User: Where does this 64-residue minibinder sit on its target, the dehydratase FabZ from Alphaproteobacteria?

Target: MNEINLDYNQILNLIPHRLPFLLIDKVENLIPDKSAIGIKSVTATEPHFAGHFPNYPVMPGVLIVEAMAQTAGCLVSYTEGYGTKKSSDGKLVYFASIDSAKFRKPVRPGEILNLHIEKLRGRGSLWKFSGYAKVNNQTVAECVFSAMIVDAGK

Starting design: SGVLSEYDMYFFRFYFRLAKEQGDVELARQTAALLRRYIMMFGEENEEAEELLKAMDEWIEENS

Predicted structure:
């Protein structure tokens, strides 16, 4: 009951992001109000690898942080009332601050990101998270951030 | 760079160019929204990023 896995279609109901900027493929081991692991397969066919850095295909650090935020959005939305069409269609993850970010190793096509997100604290629509991204069980990026989950009125 | 690396800047320039080449205003809006988020959140002056965001906003306004 405390270990919840979300497939791609369930993610579509929890956060409003869509391609090309919906980055996560699934969520594993979601524990409501506590933690979740986002999964992203990094592939050579992603638009940001096309044509301009054929000898340096590295995932932008801001996209790693964005994938962490989308994972956090799934955690918040699921915790707050998962399953209502009103909730999932209109929610945005809106960064309030980034306290720290470290990018330790480049992330390349062919790798699978495991985006570990843990709630540090939060109430209502304002939450603080600790996140780290792993590839092959090695940390490649870390971030501490605060976010708001708000209805997308626009 | 401190917060937005040269590779991050390449990403934003790439998607803005793609949006312009395709006439895809919605792609430009999404790209600008993401860049604006990171400029605001990192709190550092980054003249290059701010100039790019301004160019995106202007193009979106002209083509909306």

Expert: It has no reliably predicted position. All structures and outcomes here are computed, not measured.

User: How would changing binder phenylalanine 12 to tyrosine, in helix 1, affect engagement?

Expert: Predicted engagement weakens. Neither version docks convincingly, so contacts cannot explain why.

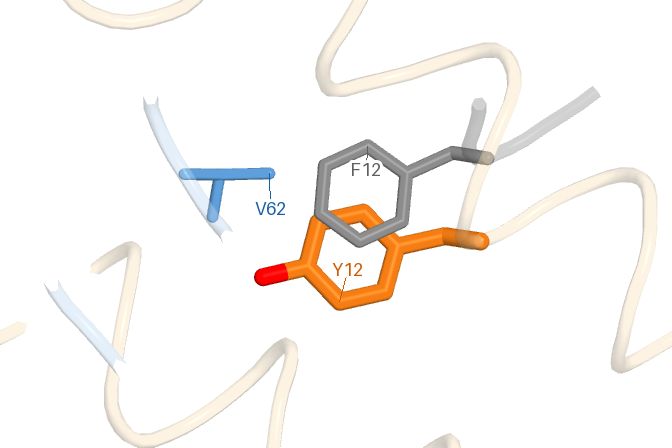
Phenylalanine 12 to tyrosine near target Val62, with the old side chain gray, the new orange and the target blue. The close-ups each come from a single predicted structure, whose polar contacts are dashed; the text follows the consensus of the predictions, so the two can differ.

User: Is binding enhanced by phenylalanine 14 to lysine, tyrosine 15 to phenylalanine, tyrosine 38 to serine and methionine 41 to tyrosine, spanning both helices?

Expert: No, predicted binding drops, and placement stays uncertain. The starting design remains the running best.

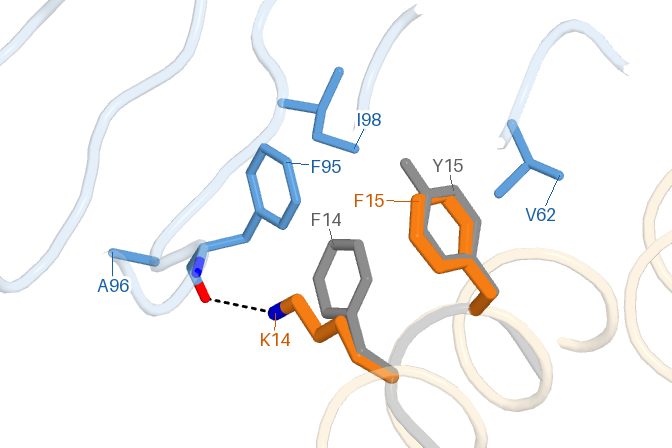
Tyrosine 15 to phenylalanine and phenylalanine 14 to lysine, overlaid in the new pose near target Val62 and Phe95.

User: Imagine only tyrosine 38 to phenylalanine, in helix 2. How would affinity compare?

Expert: Predicted affinity is higher, making this the running best. A defined pose emerges, with binder Phe38 against target Val62, Val65, Phe95 and Ile98. Dropping the hydroxyl plausibly suits that hydrophobic patch in this sequence.

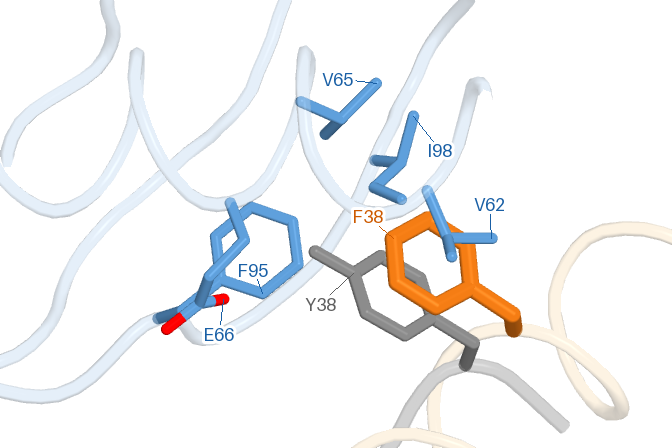
Tyrosine 38 to phenylalanine, with target Val62, Val65, Phe95 and Ile98.

User: How would leucine 18 to lysine, in helix 1, change engagement?

Expert: Binder Leu18 has no lasting contact. Modelled engagement strengthens, and the substitution is kept. Lys18 only grazes target Pro47, which hardly explains the gain.

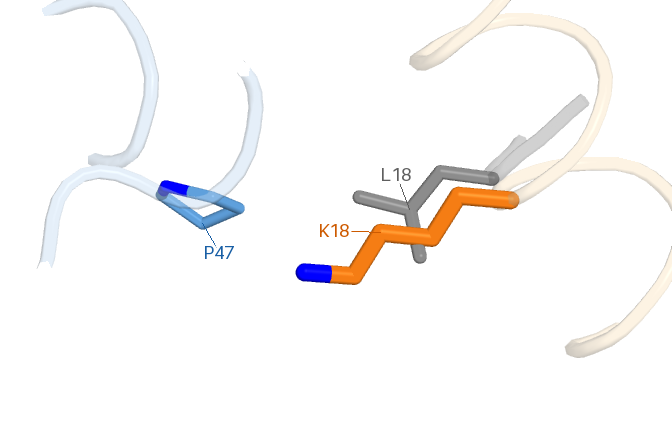
Leucine 18 to lysine, with target Pro47.

User: Does glutamate 6 to aspartate enhance binding?

Expert: Binder Glu6, in helix 1, hydrogen-bonds to target His52 and touches Phe53. Predicted binding is essentially unaltered, so glutamate stays. The shorter aspartate loses those contacts, suggesting they are dispensable.

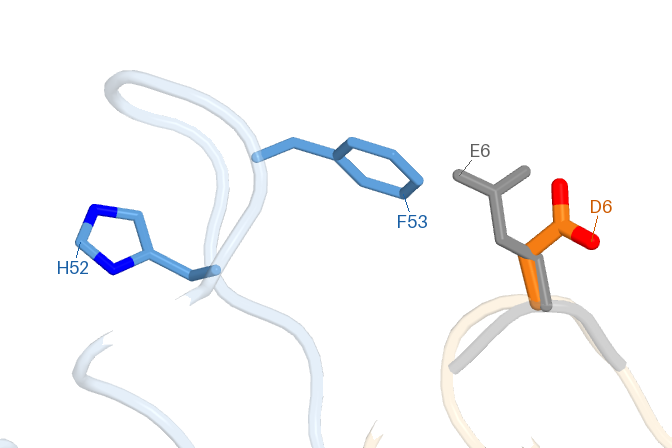
Glutamate 6 to aspartate, with target His52 and Phe53.

User: Suppose the only difference is tyrosine 15 to valine. How does affinity compare?

Expert: Binder Tyr15 rests against target Pro20, Phe21 and His48. Expected affinity is far lower. Valine merely brushes Phe21, and other helix 1 contacts rearrange. It is probably too short to replace the ring.

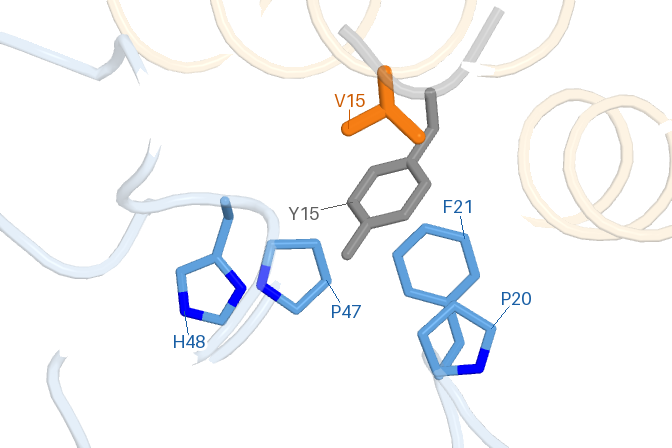
Tyrosine 15 to valine, with target Pro20, Phe21 and His48.

User: What happens to engagement with tyrosine 7 to asparagine, lysine 18 to arginine and phenylalanine 38 to tyrosine?

Expert: Binder Tyr7, in helix 1, meets target His52, Phe53 and Val58 and hydrogen-bonds to Tyr56's backbone; Lys18 grazes target Pro47, and Phe38 covers target Val62 and Val65. Predicted engagement is about unchanged, so none is kept. Asn7 hydrogen-bonds to target His52 and Val58's backbone, Arg18 leans on Pro47, and Tyr38 hydrogen-bonds to target Glu66. The hydroxyl can apparently be accommodated here, though gains and losses may cancel.

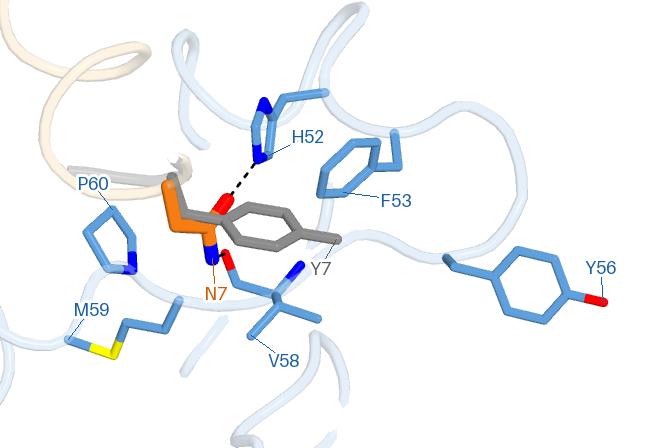
Tyrosine 7 to asparagine, with target His52, Val58 and Pro60.

User: Do tyrosine 10 to threonine, phenylalanine 14 to tryptophan and phenylalanine 38 to leucine enhance binding?

Expert: Binder Tyr10 touches target His48, Gly51 and His52; Phe14 touches Pro47 and His48; Phe38 covers the two valines. Predicted binding is reduced. Trp14 reaches target Pro47 and Gly51, but Thr10 retains only His52 and Leu38 only Val62, so thinner packing may be responsible.

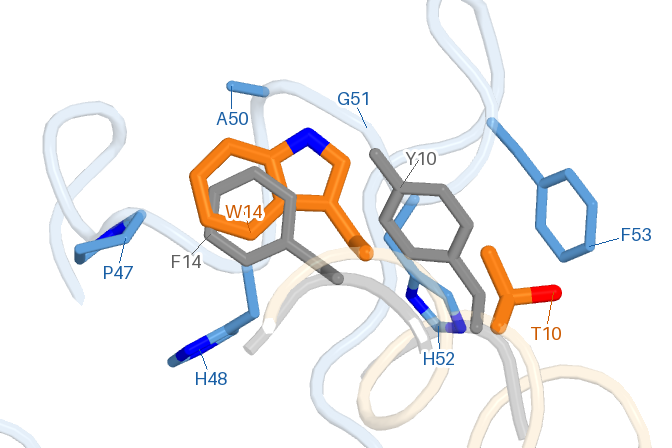
Tyrosine 10 to threonine and phenylalanine 14 to tryptophan, with target Pro47, Gly51 and His52.

User: Imagine glutamate 6 to lysine alone. Where does affinity land?

Expert: Binder Glu6 contacts target His52 and Phe53. Computed affinity is lower, with lysine keeping only Phe53. Since aspartate loses both harmlessly, the reversed charge is the likelier cause.

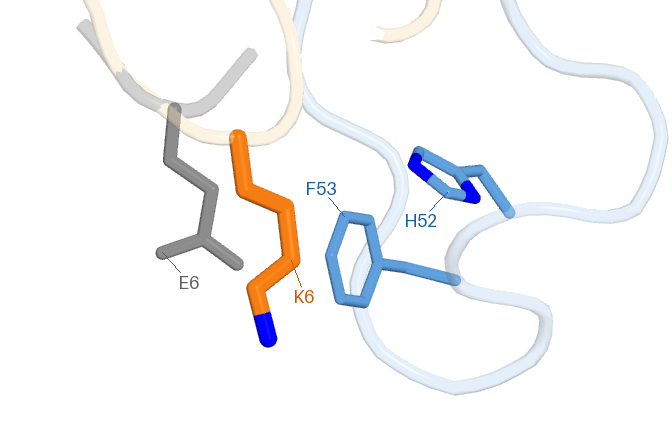
Glutamate 6 to lysine, with target His52 and Phe53.

User: How would tyrosine 7 to lysine, leucine 34 to asparagine and methionine 41 to threonine change engagement?

Expert: Binder Tyr7 lies along the target's His52 loop; in helix 2, Leu34 meets target Glu66, and Met41 meets target Phe95, Ser97 and Ile98. Predicted engagement weakens sharply, leaving no dependable pose. Removing hydrophobic bulk from both helices may be why.

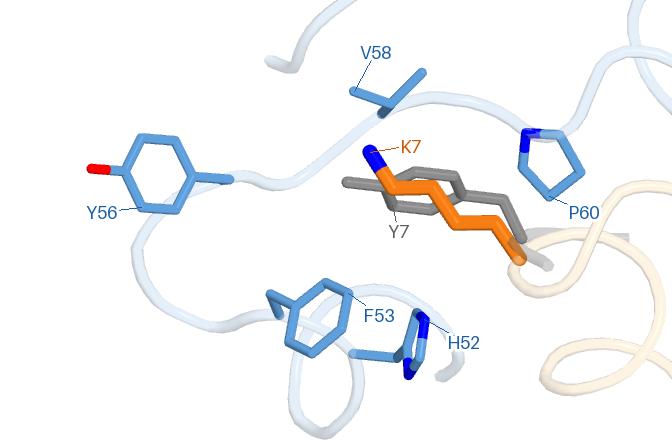
Tyrosine 7 to lysine, overlaid on the earlier pose near target His52, Phe53 and Val58.

User: Does binding improve with aspartate 8 to leucine, phenylalanine 12 to leucine, leucine 27 to lysine and arginine 37 to alanine?

Expert: In helix 1, Asp8 hydrogen-bonds to the backbone of target Gly61 and Val62, and Phe12 touches Val62. In helix 2, Leu27 covers target Pro20 and Phe21, and Arg37 forms a salt bridge with target Glu66. Predicted binding falls greatly, and docking becomes uncertain. Polar and hydrophobic anchors change together, so blame cannot be assigned.

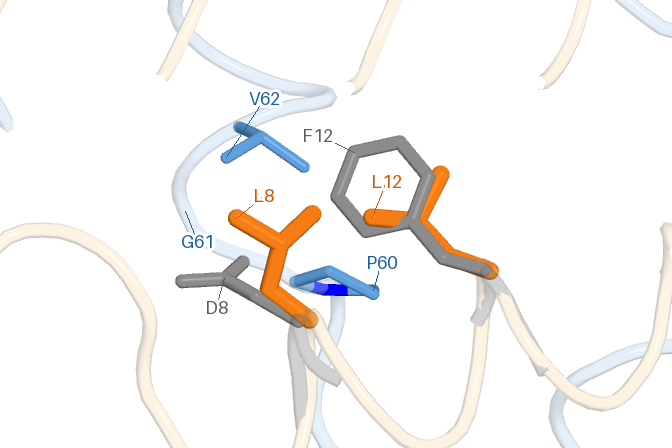
Aspartate 8 to leucine and phenylalanine 12 to leucine, overlaid on the earlier pose near target Gly61 and Val62.

User: Picture leucine 4 to isoleucine, aspartate 8 to glutamate, tyrosine 10 to arginine and phenylalanine 14 to tyrosine. How would affinity compare?

Expert: Binder Leu4, in the opening loop, skims target Val62; Asp8 holds the backbone there, and both rings adjoin target His48. Modelled affinity is much lower. Of these positions, only Arg10 keeps a steady contact, with target His52. Glutamate may be too long for aspartate's hydrogen bonds, though its effect is not isolated.

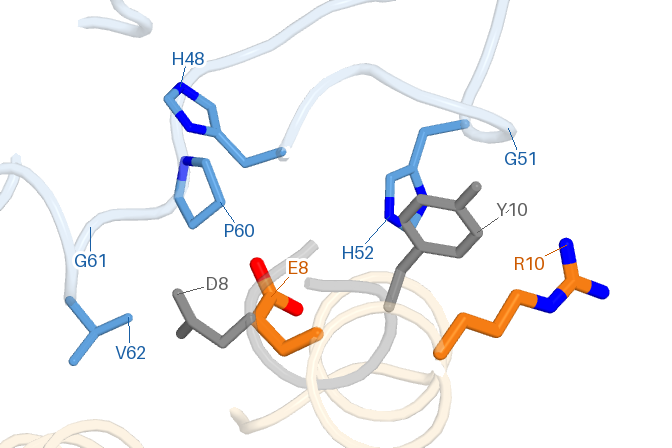
Aspartate 8 to glutamate and tyrosine 10 to arginine, with target His52, Gly61 and Val62.

User: How does engagement respond to tyrosine 7 to arginine, tyrosine 10 to lysine and phenylalanine 14 to serine?

Expert: These binder rings line the target between Pro47 and Val58. Computed engagement is far weaker, with no settled placement. Losing all three while adding positive charges probably undermines this helix face.

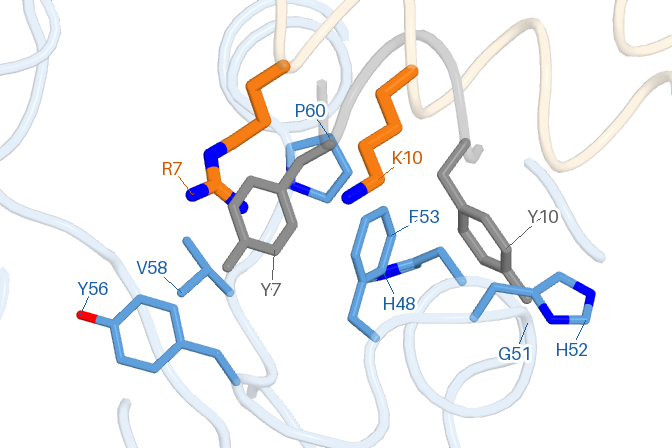
Tyrosine 7 to arginine and tyrosine 10 to lysine, with target His48, His52 and Phe53.

User: Do valine 3 to serine, tyrosine 7 to asparagine and phenylalanine 42 to methionine enhance binding?

Expert: Binder Val3 lacks a steady partner, Tyr7 lies on the target's His52 loop, and Phe42, in helix 2, touches target Ile98. Predicted binding improves, and all three carry forward. Asn7 nestles against target His52, Phe53 and Pro60 and hydrogen-bonds to Val58's backbone, while binder Phe11 shifts onto target Val62. Ser3 and Met42 make no stable contact. Asn7 may contribute, but the earlier design containing it only ties.

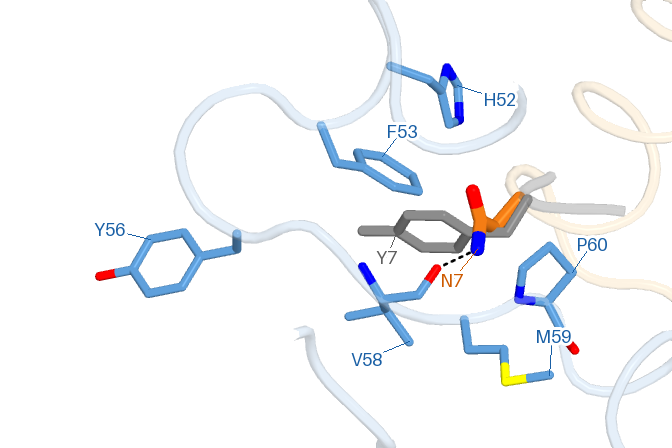
Tyrosine 7 to asparagine, with target His52, Phe53, Val58 and Pro60.

User: Imagine just serine 5 to aspartate. How would affinity compare?

Expert: Ser5, in the binder's opening loop, has no regular contact. Predicted affinity is lower. Aspartate has none either, but binder Asn7 loses its bond to target Val58, suggesting an indirect effect.

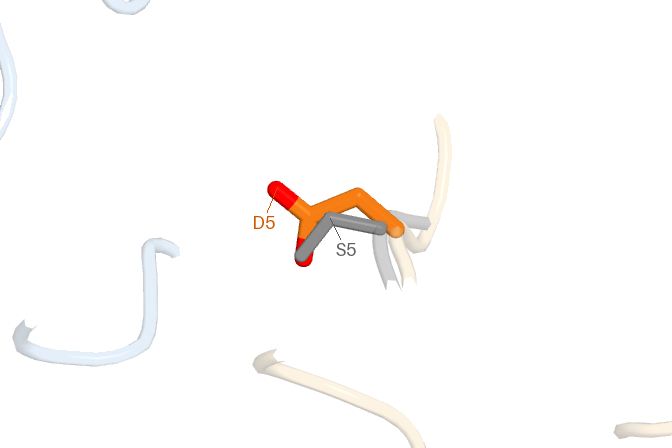
Serine 5 to aspartate, with no target residue close enough to draw.

User: How would glutamine 30 to threonine alter engagement?

Expert: Binder Gln30, in helix 2, touches target Phe21. Modelled engagement weakens. Threonine retains that contact, but binder Asn7 leaves target Phe53 and Tyr15 loses a hydrogen bond to target Pro20's backbone, perhaps reflecting altered seating.

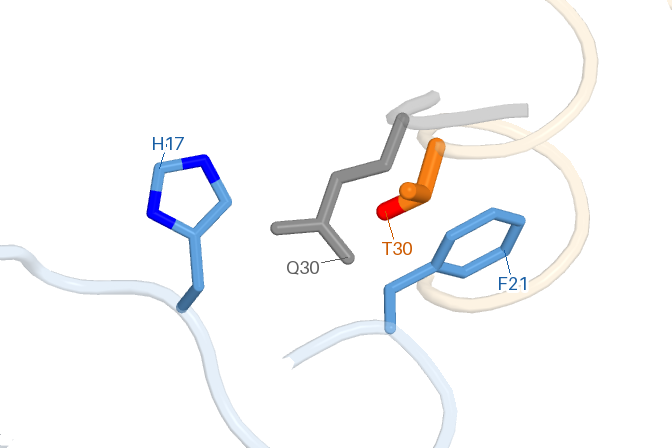
Glutamine 30 to threonine, with target His17 and Phe21.

User: Is binding enhanced by glycine 2 to alanine, phenylalanine 14 to serine, glutamine 22 to lysine and glutamine 30 to methionine?

Expert: Binder Gly2 grazes target Ala101, Phe14 meets target Pro47, Gln30 meets target Phe21, and Gln22 lacks a partner. Predicted binding increases, giving a new running best. Ala2 forms a backbone-to-backbone hydrogen bond with target Ala101 and touches Phe103, while Met30 spans target His17 and Phe21. Either could explain the gain; Ser14 and Lys22 make no steady contact.

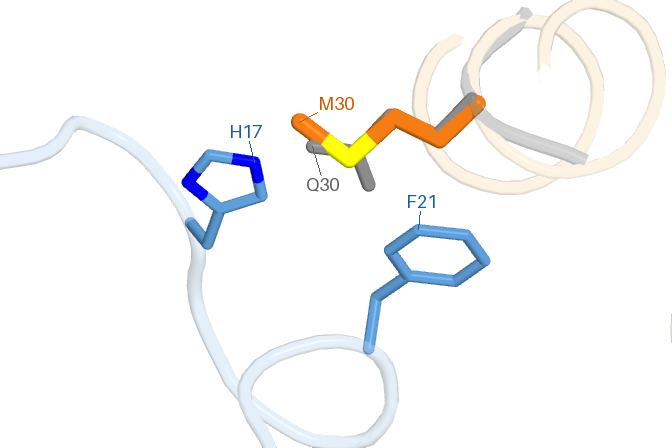
Glutamine 30 to methionine, with target His17 and Phe21.

User: Suppose only phenylalanine 11 to arginine. What of affinity?

Expert: Binder Phe11, in helix 1, sits against target Pro60, Val62 and Leu63. Expected affinity is far lower, and no reliable pose remains. This nonpolar patch probably cannot accommodate a charge.

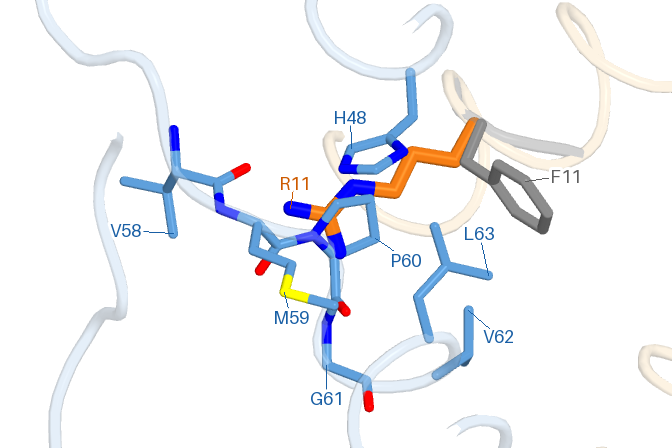
Phenylalanine 11 to arginine, overlaid on the earlier pose near target Pro60, Val62 and Leu63.

User: How would leucine 4 to proline, aspartate 8 to alanine and leucine 34 to isoleucine change engagement?

Expert: Binder Leu4 skims target Val62, Asp8 bonds to target Gly61 and Val62, and Leu34 touches target Phe21, Val62 and Glu66. Predicted engagement weakens greatly. The pose shifts: Ile34 trades Glu66 for target Leu63, while binder Pro4, Ala8 and Ala2 lose their contacts. Alanine's inability to replace aspartate's hydrogen bonds is a plausible contributor.

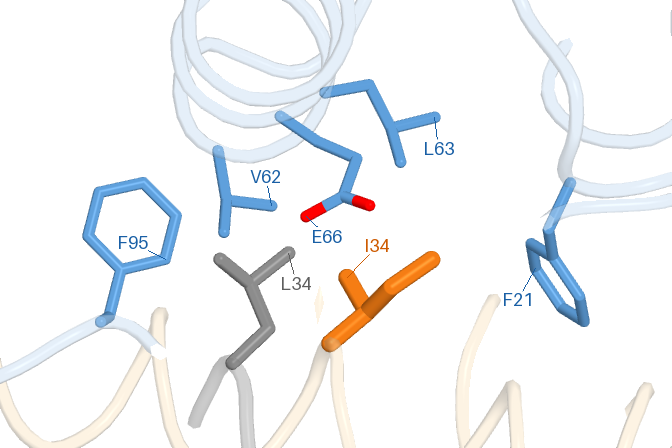
Leucine 34 to isoleucine, with target Phe21, Val62, Leu63 and Glu66.

User: Which design is best overall, and what does this target want?

Expert: The design that introduces Ala2 and Met30 is best, with a confidently modelled interface and far better predicted binding than the start. It also carries Ser3, Asn7, Ser14, Lys18, Lys22, Phe38 and Met42.

Final design: SASLSENDMYFFRSYFRKAKEKGDVELARMTAALLRRFIMMMGEENEEAEELLKAMDEWIEENS

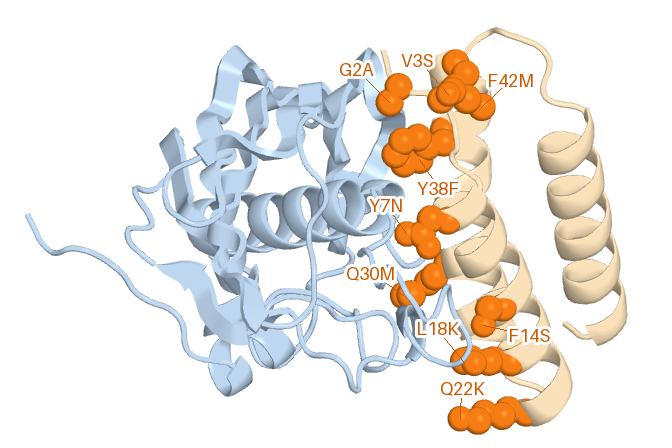
The final complex, with the target pale blue, the binder pale orange and substituted side chains as orange spheres.

The predictions favor hydrophobic packing from both helices: binder Phe11 and Phe38 around target Val62, a large ring at binder position 15 against target Pro20 and Phe21, and, less directly supported, binder Leu27, Met30 and Leu34 around target Phe21 and Met41 on target Ile98.

They also favor hydrogen bonds to the target's backbone, from binder Asn7 to Val58, Asp8 to Gly61 and Val62, Tyr10 to Ala50 and Gly51, and Ala2 to Ala101, although these positions only change alongside others. In the binder, they argue against arginine at 11, valine at 15, lysine at 6, aspartate at 5, threonine at 30, and combinations that replace Asp8 or strip several rings from helix 1.